User: The target is the UPF0125 protein UNDYM_2776 from Undibacterium: MVEQINMIVQVCYAGLDRTSLLDVQVPLYATVLQVIQQSGIVQAHPEIDVSVLKVGVFGKLKALDSQLHAGDRIEIYRPLVADPMEARRRRAKKQAET

The starting minibinder is: SPYEYVGPIYEEVEQMEEEGAPPPAIRLMIEMIKDNIERKRKEAEDPEVSEEEKEEKRIAIYYLNRFLKILEELLRRAQ

Computed backbone of the complex, before any changes:
């Protein structure tokens, strides 16, 4: 008999209208995308668009096909501002702070 | 530069600082940063981690603590 080994990871999103911090039980070697889809967090936050999603684990950006380890927390970052001028201004300000 | 160490978190904090955020979002960000600091602190004490990696984690902790101060002030003003 072969048992599937699972782990617990978290996924969170600090939305302006509501926030989520969810525990997700997934198989070992689950990817970032698999956890996000299984968690229900995208359904809870309609502004999240998986085609342009930025995520990290403890502050480091991760590709959606990255594998997770037990105890990891996926951080979904809010969508970028749609105004290109605003986005450029933020990048210029941040570069000036180096 | 905070971008080199904790760029995505810095972008979130700066966006909250510029646009404001409701207390629940600020509180979650504070929790995320506190957990990140604790994890990095433990990793920086691991003898299996190179001294260069330990220094990078200490620098990240420095910036994360500064972000906490910003967020705690924002939370205080938003309540």
């Amino acid at each position: 008999m072969v048992e599937q080994i699972n782990m617990i990871v978290q996924v969170c999103y600090a939305g302006l209208d509501r926030t989520s911090l969810l525990d997700v039980q997934v198989p070992l070697y689950a990817t970032v995308l698999q956890v996000i889809q299984q968690s229900g967090i995208v359904q809870a936050h309609p502004e999240i668009d998986v085609s342009v999603l930025k995520v990290g684990v403890f502050g480091k950006l991760k590709a959606l096909d990255s594998q997770l380890h037990a105890g990891d927390r996926i951080e979904i970052y809010r969508p970028l501002v749609a105004d290109p001028m605003e986005a450029r201004r933020r990048r210029a300000k941040k570069q000036a702070e180096t | 530069s905070p971008y080199e160490y904790v760029g995505p978190i810095y972008e979130e904090v700066e966006q909250m600082e510029e646009e404001g955020a409701p207390p629940p979002a600020i509180r979650l960000m504070i929790e995320m940063i506190k957990d990140n600091i604790e994890r990095k602190r433990k990793e920086a004490e691991d003898p299996e981690v190179s001294e260069e990696e330990k220094e990078e984690k200490r620098i990240a902790i420095y910036y994360l603590n500064r972000f906490l101060k910003i967020l705690e002030e924002l939370l205080r003003r938003a309540q």

All structures here, and all verdicts on whether binding rises, falls or holds, are computed rather than measured.

The first mutant swaps binder Glu12 to Gln. True or false: it binds about as well as the start?

Reply: False; it is predicted to bind better and becomes the best design so far. Either residue, in helix 1, rests against target Tyr77 and hydrogen-bonds to the Arg78 backbone. Binder Gln15 gains a hydrogen bond to the target's Pro79 backbone, so a neutral side chain of the same length may seat the helix better.

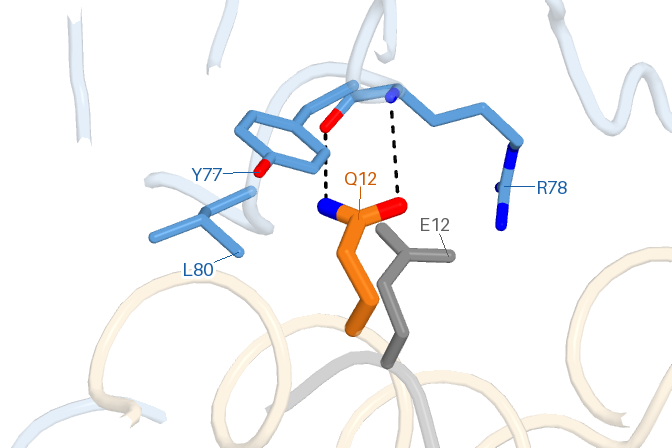
Glu12 to Gln, with the old side chain gray, the new one orange, and target Tyr77, Arg78 and Leu80 blue. The close-ups each come from a single predicted structure, whose polar contacts are dashed; the discussion ignores those that don't recur across predictions.

User: Is Leu28 to Tyr likely to hurt the interaction?

Reply: Yes, predicted binding falls sharply. Leu28 in helix 2 nestles against target Ala14, Thr19 and Leu21. The mutant cannot be placed reliably, so its contacts are unknown, but tyrosine may be too bulky here.

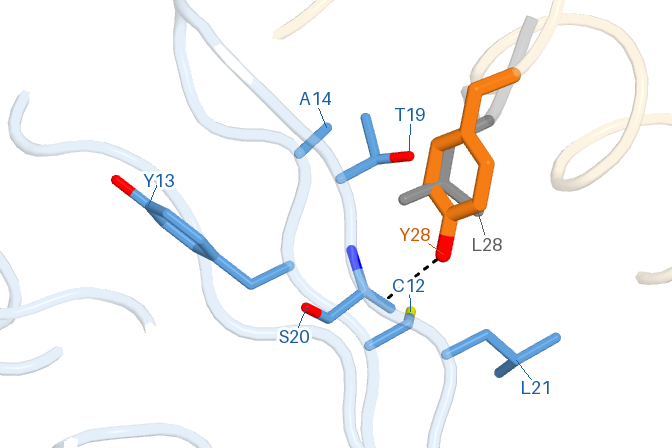
Leu28 to Tyr, with target Ala14, Thr19 and Leu21.

User: Tag Glu19 to Leu plus Arg39 to Lys as better, worse or a tie.

Reply: Better, by prediction, and both swaps carry forward. In helix 1, position 19 trades a salt bridge with target Arg78 for hydrophobic contact with Val81. In helix 2, position 39 stays against target Phe58 but loses its salt bridge to Asp72. Neither swap can be credited alone.

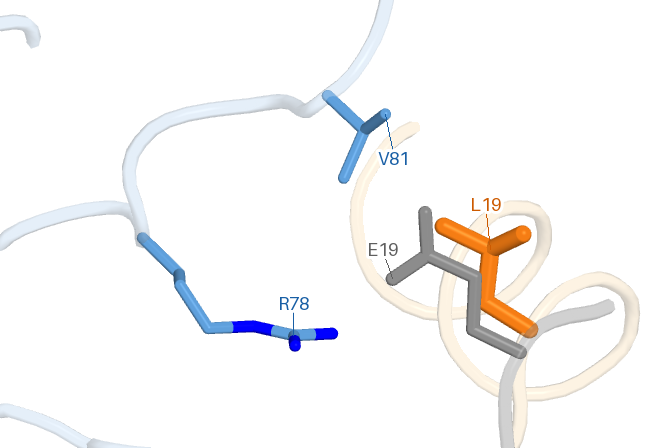
Glu19 to Leu, with target Arg78 and Val81.

User: What is the expected outcome of Gln15 to Arg against the best design so far?

Reply: Binding is likely much impaired. This helix 1 position still touches target Leu80, but now puts a positive charge near target Arg78, which probably repels it. Binder Ala25 also loses contact with target Ala14.

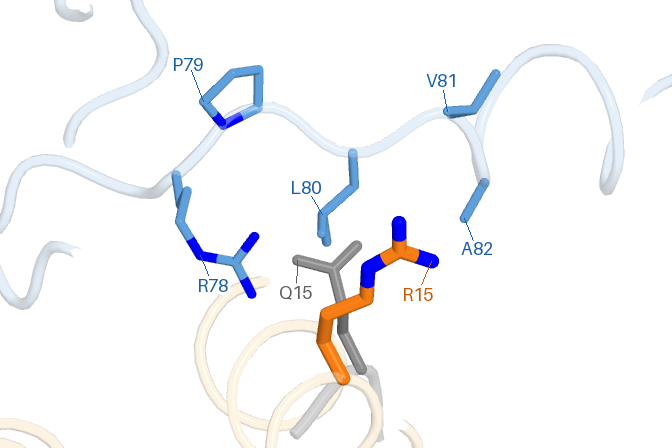
Gln15 to Arg, with target Arg78 and Leu80.

User: Does Met32 to Tyr gain affinity?

Reply: No, predicted affinity drops steeply. Met32 in helix 2 lies against target Cys12 and Glu75. Tyrosine reaches Arg73 and Tyr77 as well, but its rigid ring may crowd the site.

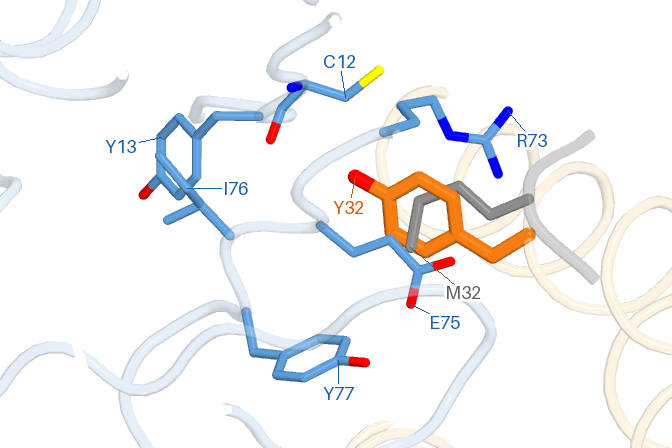
Met32 to Tyr, with target Cys12, Arg73, Glu75 and Tyr77.

User: True or false: Leu28 to Phe plus Asp35 to Asn leaves binding about equal?

Reply: False; modelled binding is far worse. Phe28 keeps leucine's contacts and adds target Ser20, while Asn35, also in helix 2, forfeits the salt bridge to target Arg73. Binder Ala25 and Met32 lose target Ala14 and Cys12, respectively. Ring bulk, lost charge or both could be responsible.

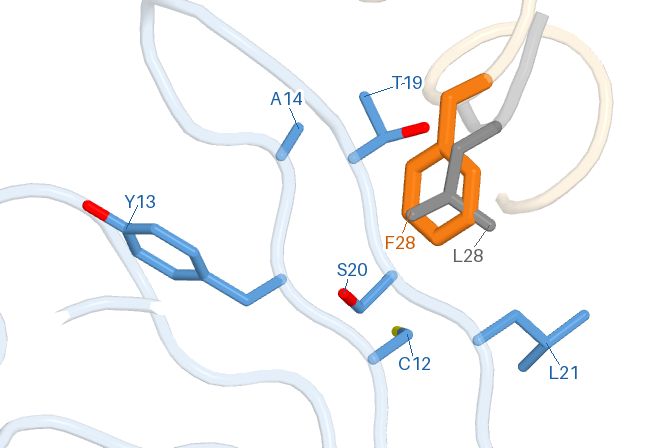
Leu28 to Phe, with target Cys12, Ala14, Thr19, Ser20 and Leu21.

User: Would Tyr3 to Glu weaken the interaction?

Reply: No, it is predicted to stay about the same, and the swap is not kept. Tyr3, early in helix 1, has no steady partner in the best design so far. Glutamate forms a salt bridge with target Arg88, to no evident benefit.

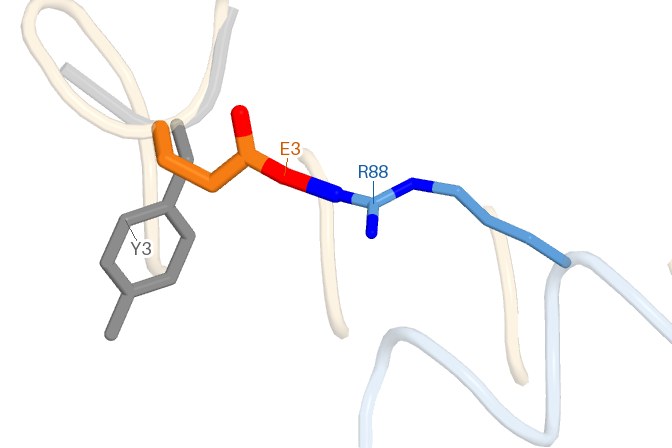
Tyr3 to Glu, with target Arg88 and the old binder laid onto the new pose.

User: Better, worse or a tie for Glu14 to Lys?

Reply: A predicted tie, so Glu14 stays. This helix 1 position loses its salt bridge to target Arg91, and binder Lys40 loses its hydrogen bond to the target's Phe58 backbone. Neither link appears essential.

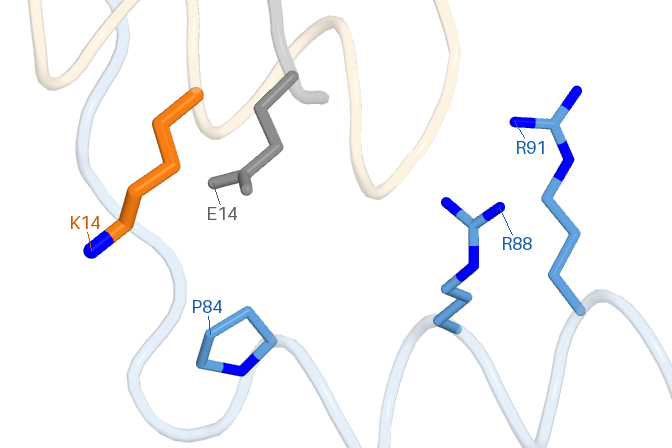
Glu14 to Lys, with target Pro84, Arg88 and Arg91.

User: Report the expected outcome of Glu11 to Tyr plus Glu18 to Asp.

Reply: Binding is likely comparable, and neither is kept. Both helix 1 glutamates lack steady target contacts. Tyr11 settles against target Leu80 and Pro84, while Asp18 only grazes Ala87 and Arg91. Losses may offset any gain: binder Leu28 leaves target Thr19, and binder Lys40 drops its hydrogen bond.

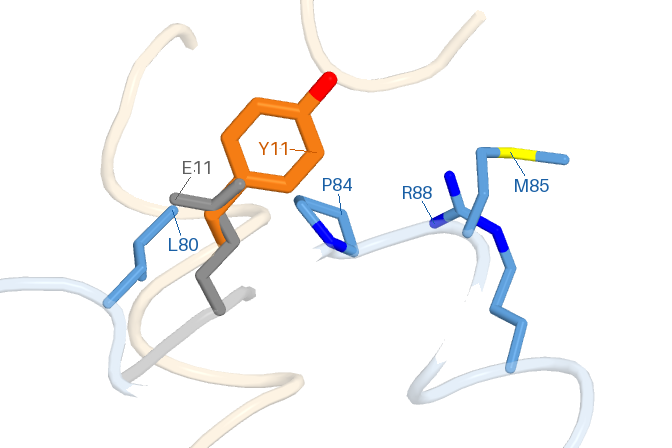
Glu11 to Tyr, with target Leu80 and Pro84.

User: Does Ala25 to Val plus Asp35 to Gly raise affinity?

Reply: No, it lowers predicted affinity. Ala25 in helix 2 touches only target Ala14, whereas valine also meets Gly15, Asp17, Arg18 and Thr19. Gly35 gives up the salt bridge to target Arg73. Other contacts rearrange, with binder Pro22 leaving target Leu16 and binder Asn36 moving its hydrogen bond from target Phe58 to Glu75. This mutant cannot separate the two swaps' effects.

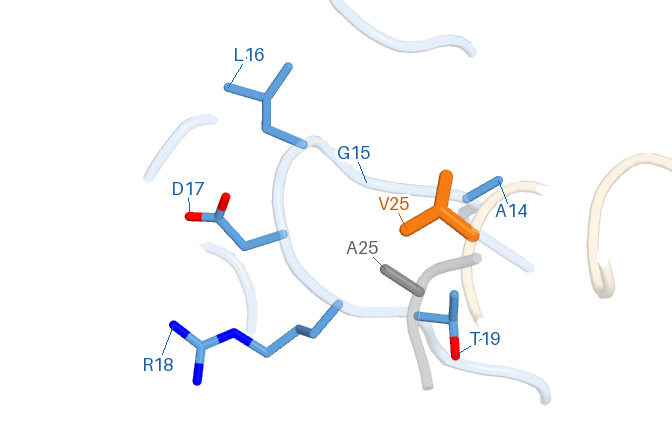
Ala25 to Val, with target Ala14 through Thr19.

User: True or false: the Met32 to Asn mutant roughly matches the best design so far?

Reply: True, as modelled, and Met32 stays. Asparagine loses target Cys12, keeps Glu75 and hydrogen-bonds to Arg73. That polar bond may compensate for the lost hydrophobic contact.

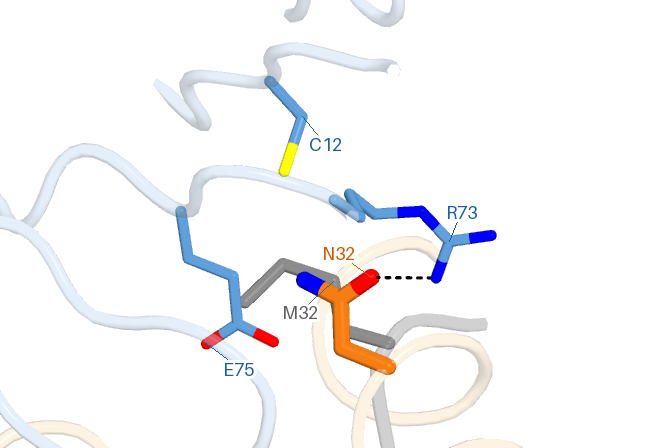
Met32 to Asn, with target Cys12, Arg73 and Glu75.

User: Is Gln12 to Asn likely to harm binding?

Reply: Yes, the predicted loss is large. Asparagine keeps the contact with target Tyr77 and the bond to Arg78's backbone, and now also presses against Arg78. Binder Gln15 leaves target Leu80 and hydrogen-bonds to Arg78. Being one carbon shorter, asparagine may pull helix 1 into a poorer fit.

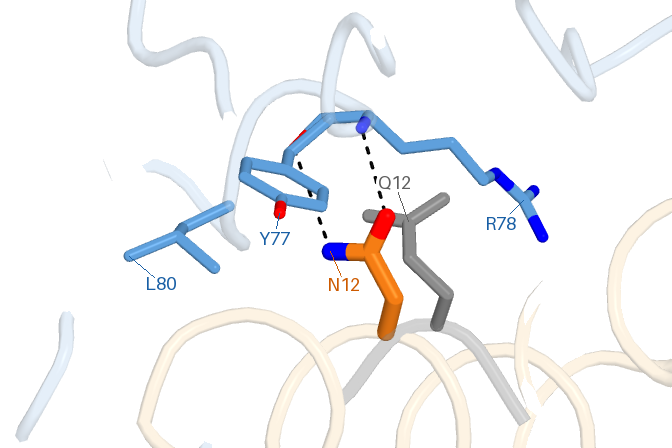
Gln12 to Asn, with target Tyr77, Arg78 and Leu80.

User: Tag Glu11 to Val: better, worse or a tie?

Reply: Far worse, by prediction. Glutamate has no steady partner and valine only brushes target Leu80, so the contacts do not explain this. Valine's weak tendency to form helices may contribute.

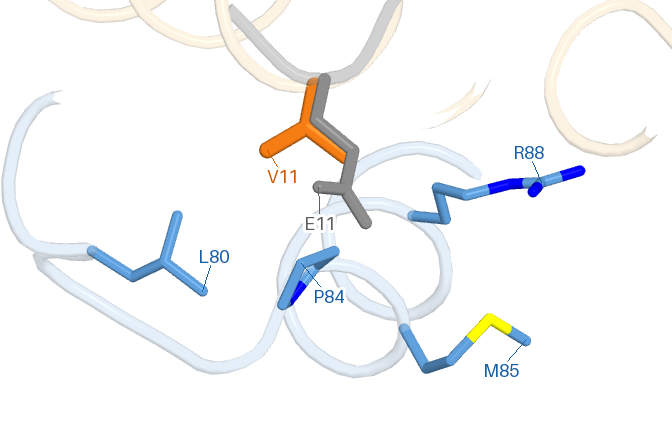
Glu11 to Val, with target Leu80 and Pro84.

User: What is expected from Ala25 to Val alone?

Reply: Weaker predicted binding. Valine again reaches beyond target Ala14 along the adjoining loop, the binder shifts, and its Pro22 moves from target Leu16 to Asp17. This swap is harmful even with binder Asp35 intact, probably because there is little room here.

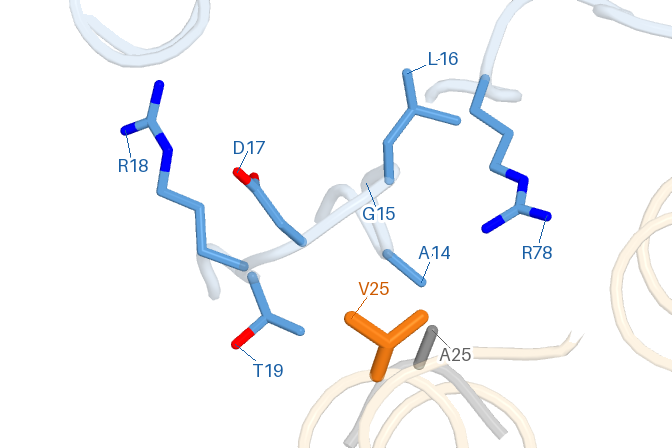
Ala25 to Val, with target Ala14 through Thr19 and Arg78.

User: Is Lys57 to Leu an affinity gain?

Reply: No, computed affinity falls. Lys57 in helix 3 sits near the like charge of target Lys60, while leucine has no steady target contact. Removing that repulsion might have helped, so the contacts leave the loss unexplained.

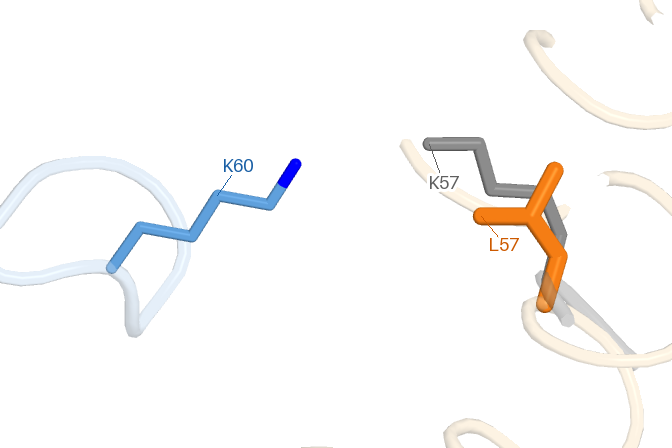
Lys57 to Leu, with target Lys60.

User: True or false: Met16 to Ile plus Met32 to Gln preserves binding?

Reply: False; the prediction is far worse. Beforehand, Met16 in helix 1 only skims target Ala14, and Met32 meets target Cys12 and Glu75. The mutant has no dependable bound structure, and neither swap can be singled out.

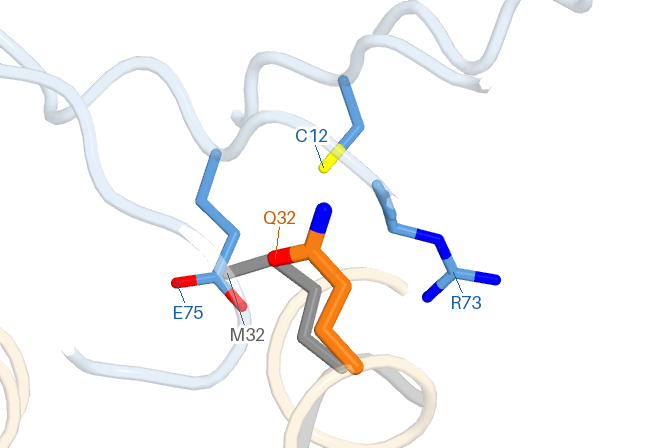
Met32 to Gln, laid onto the earlier design's pose, with target Cys12, Arg73 and Glu75.

User: Would Glu18 to Arg hurt the interaction?

Reply: No, it is predicted to help, and this becomes the best design so far. Glutamate has no steady partner, whereas arginine hydrogen-bonds to the backbone of target Val81. Its length and hydrogen-bond donors probably give helix 1 another hold on that loop.

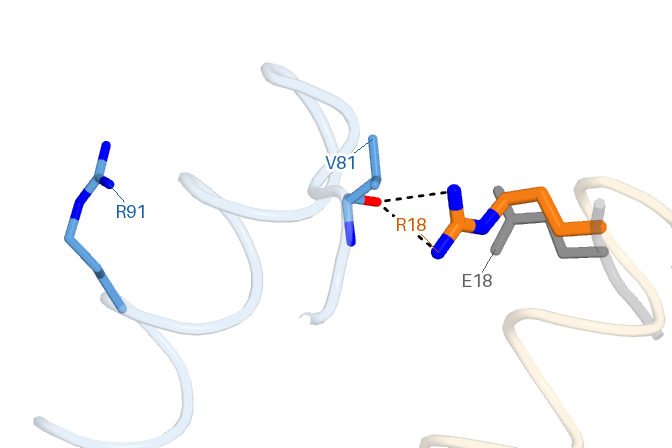
Glu18 to Arg, with target Val81 and Arg91.

User: Which design is best overall?

Reply: The one combining Glu12 to Gln, Glu18 to Arg, Glu19 to Leu and Arg39 to Lys. It is predicted to bind far better than the start, with a confidently modelled interface.

Its sequence is: SPYEYVGPIYEQVEQMERLGAPPPAIRLMIEMIKDNIEKKRKEAEDPEVSEEEKEEKRIAIYYLNRFLKILEELLRRAQ

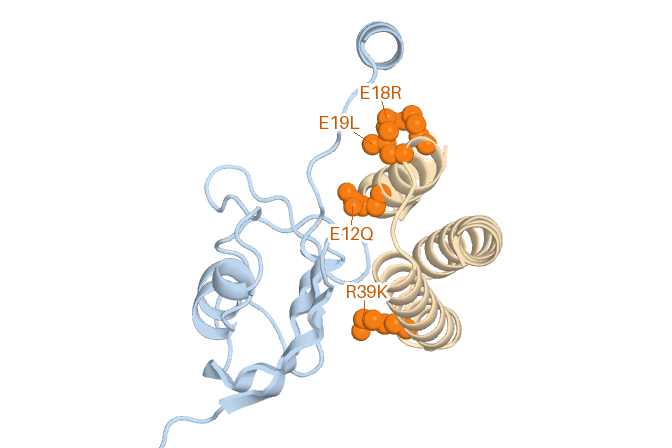
The final complex, with the target pale blue, the binder pale orange and side chains that differ from the start as orange spheres.

User: What does this target want from a binder?

Reply: The predictions favor a helix 1 that follows the target loop from Tyr77 to Val81, bonding to its backbone through long polar side chains: binder Gln12, Gln15 and Arg18. Binder Leu19 adds hydrophobic contact there, though its benefit is seen only together with Lys39.

On helix 2, they favor small Ala25 against target Ala14, aliphatic Leu28 against target Ala14 and Thr19, and methionine or asparagine at 32 beside target Glu75. Binder Asp35 pairs with target Arg73, and binder Asn36, Lys39 and Lys40 engage target Phe58, although no single swap isolates their value.

In the binder, the predictions argue against aromatic rings at 28 or 32, valine at 11 or 25, a shorter side chain at 12, arginine at 15 and leucine at 57. Salt bridges from binder positions 3 and 14 make little predicted difference, and fit appears to matter more than extra contacts.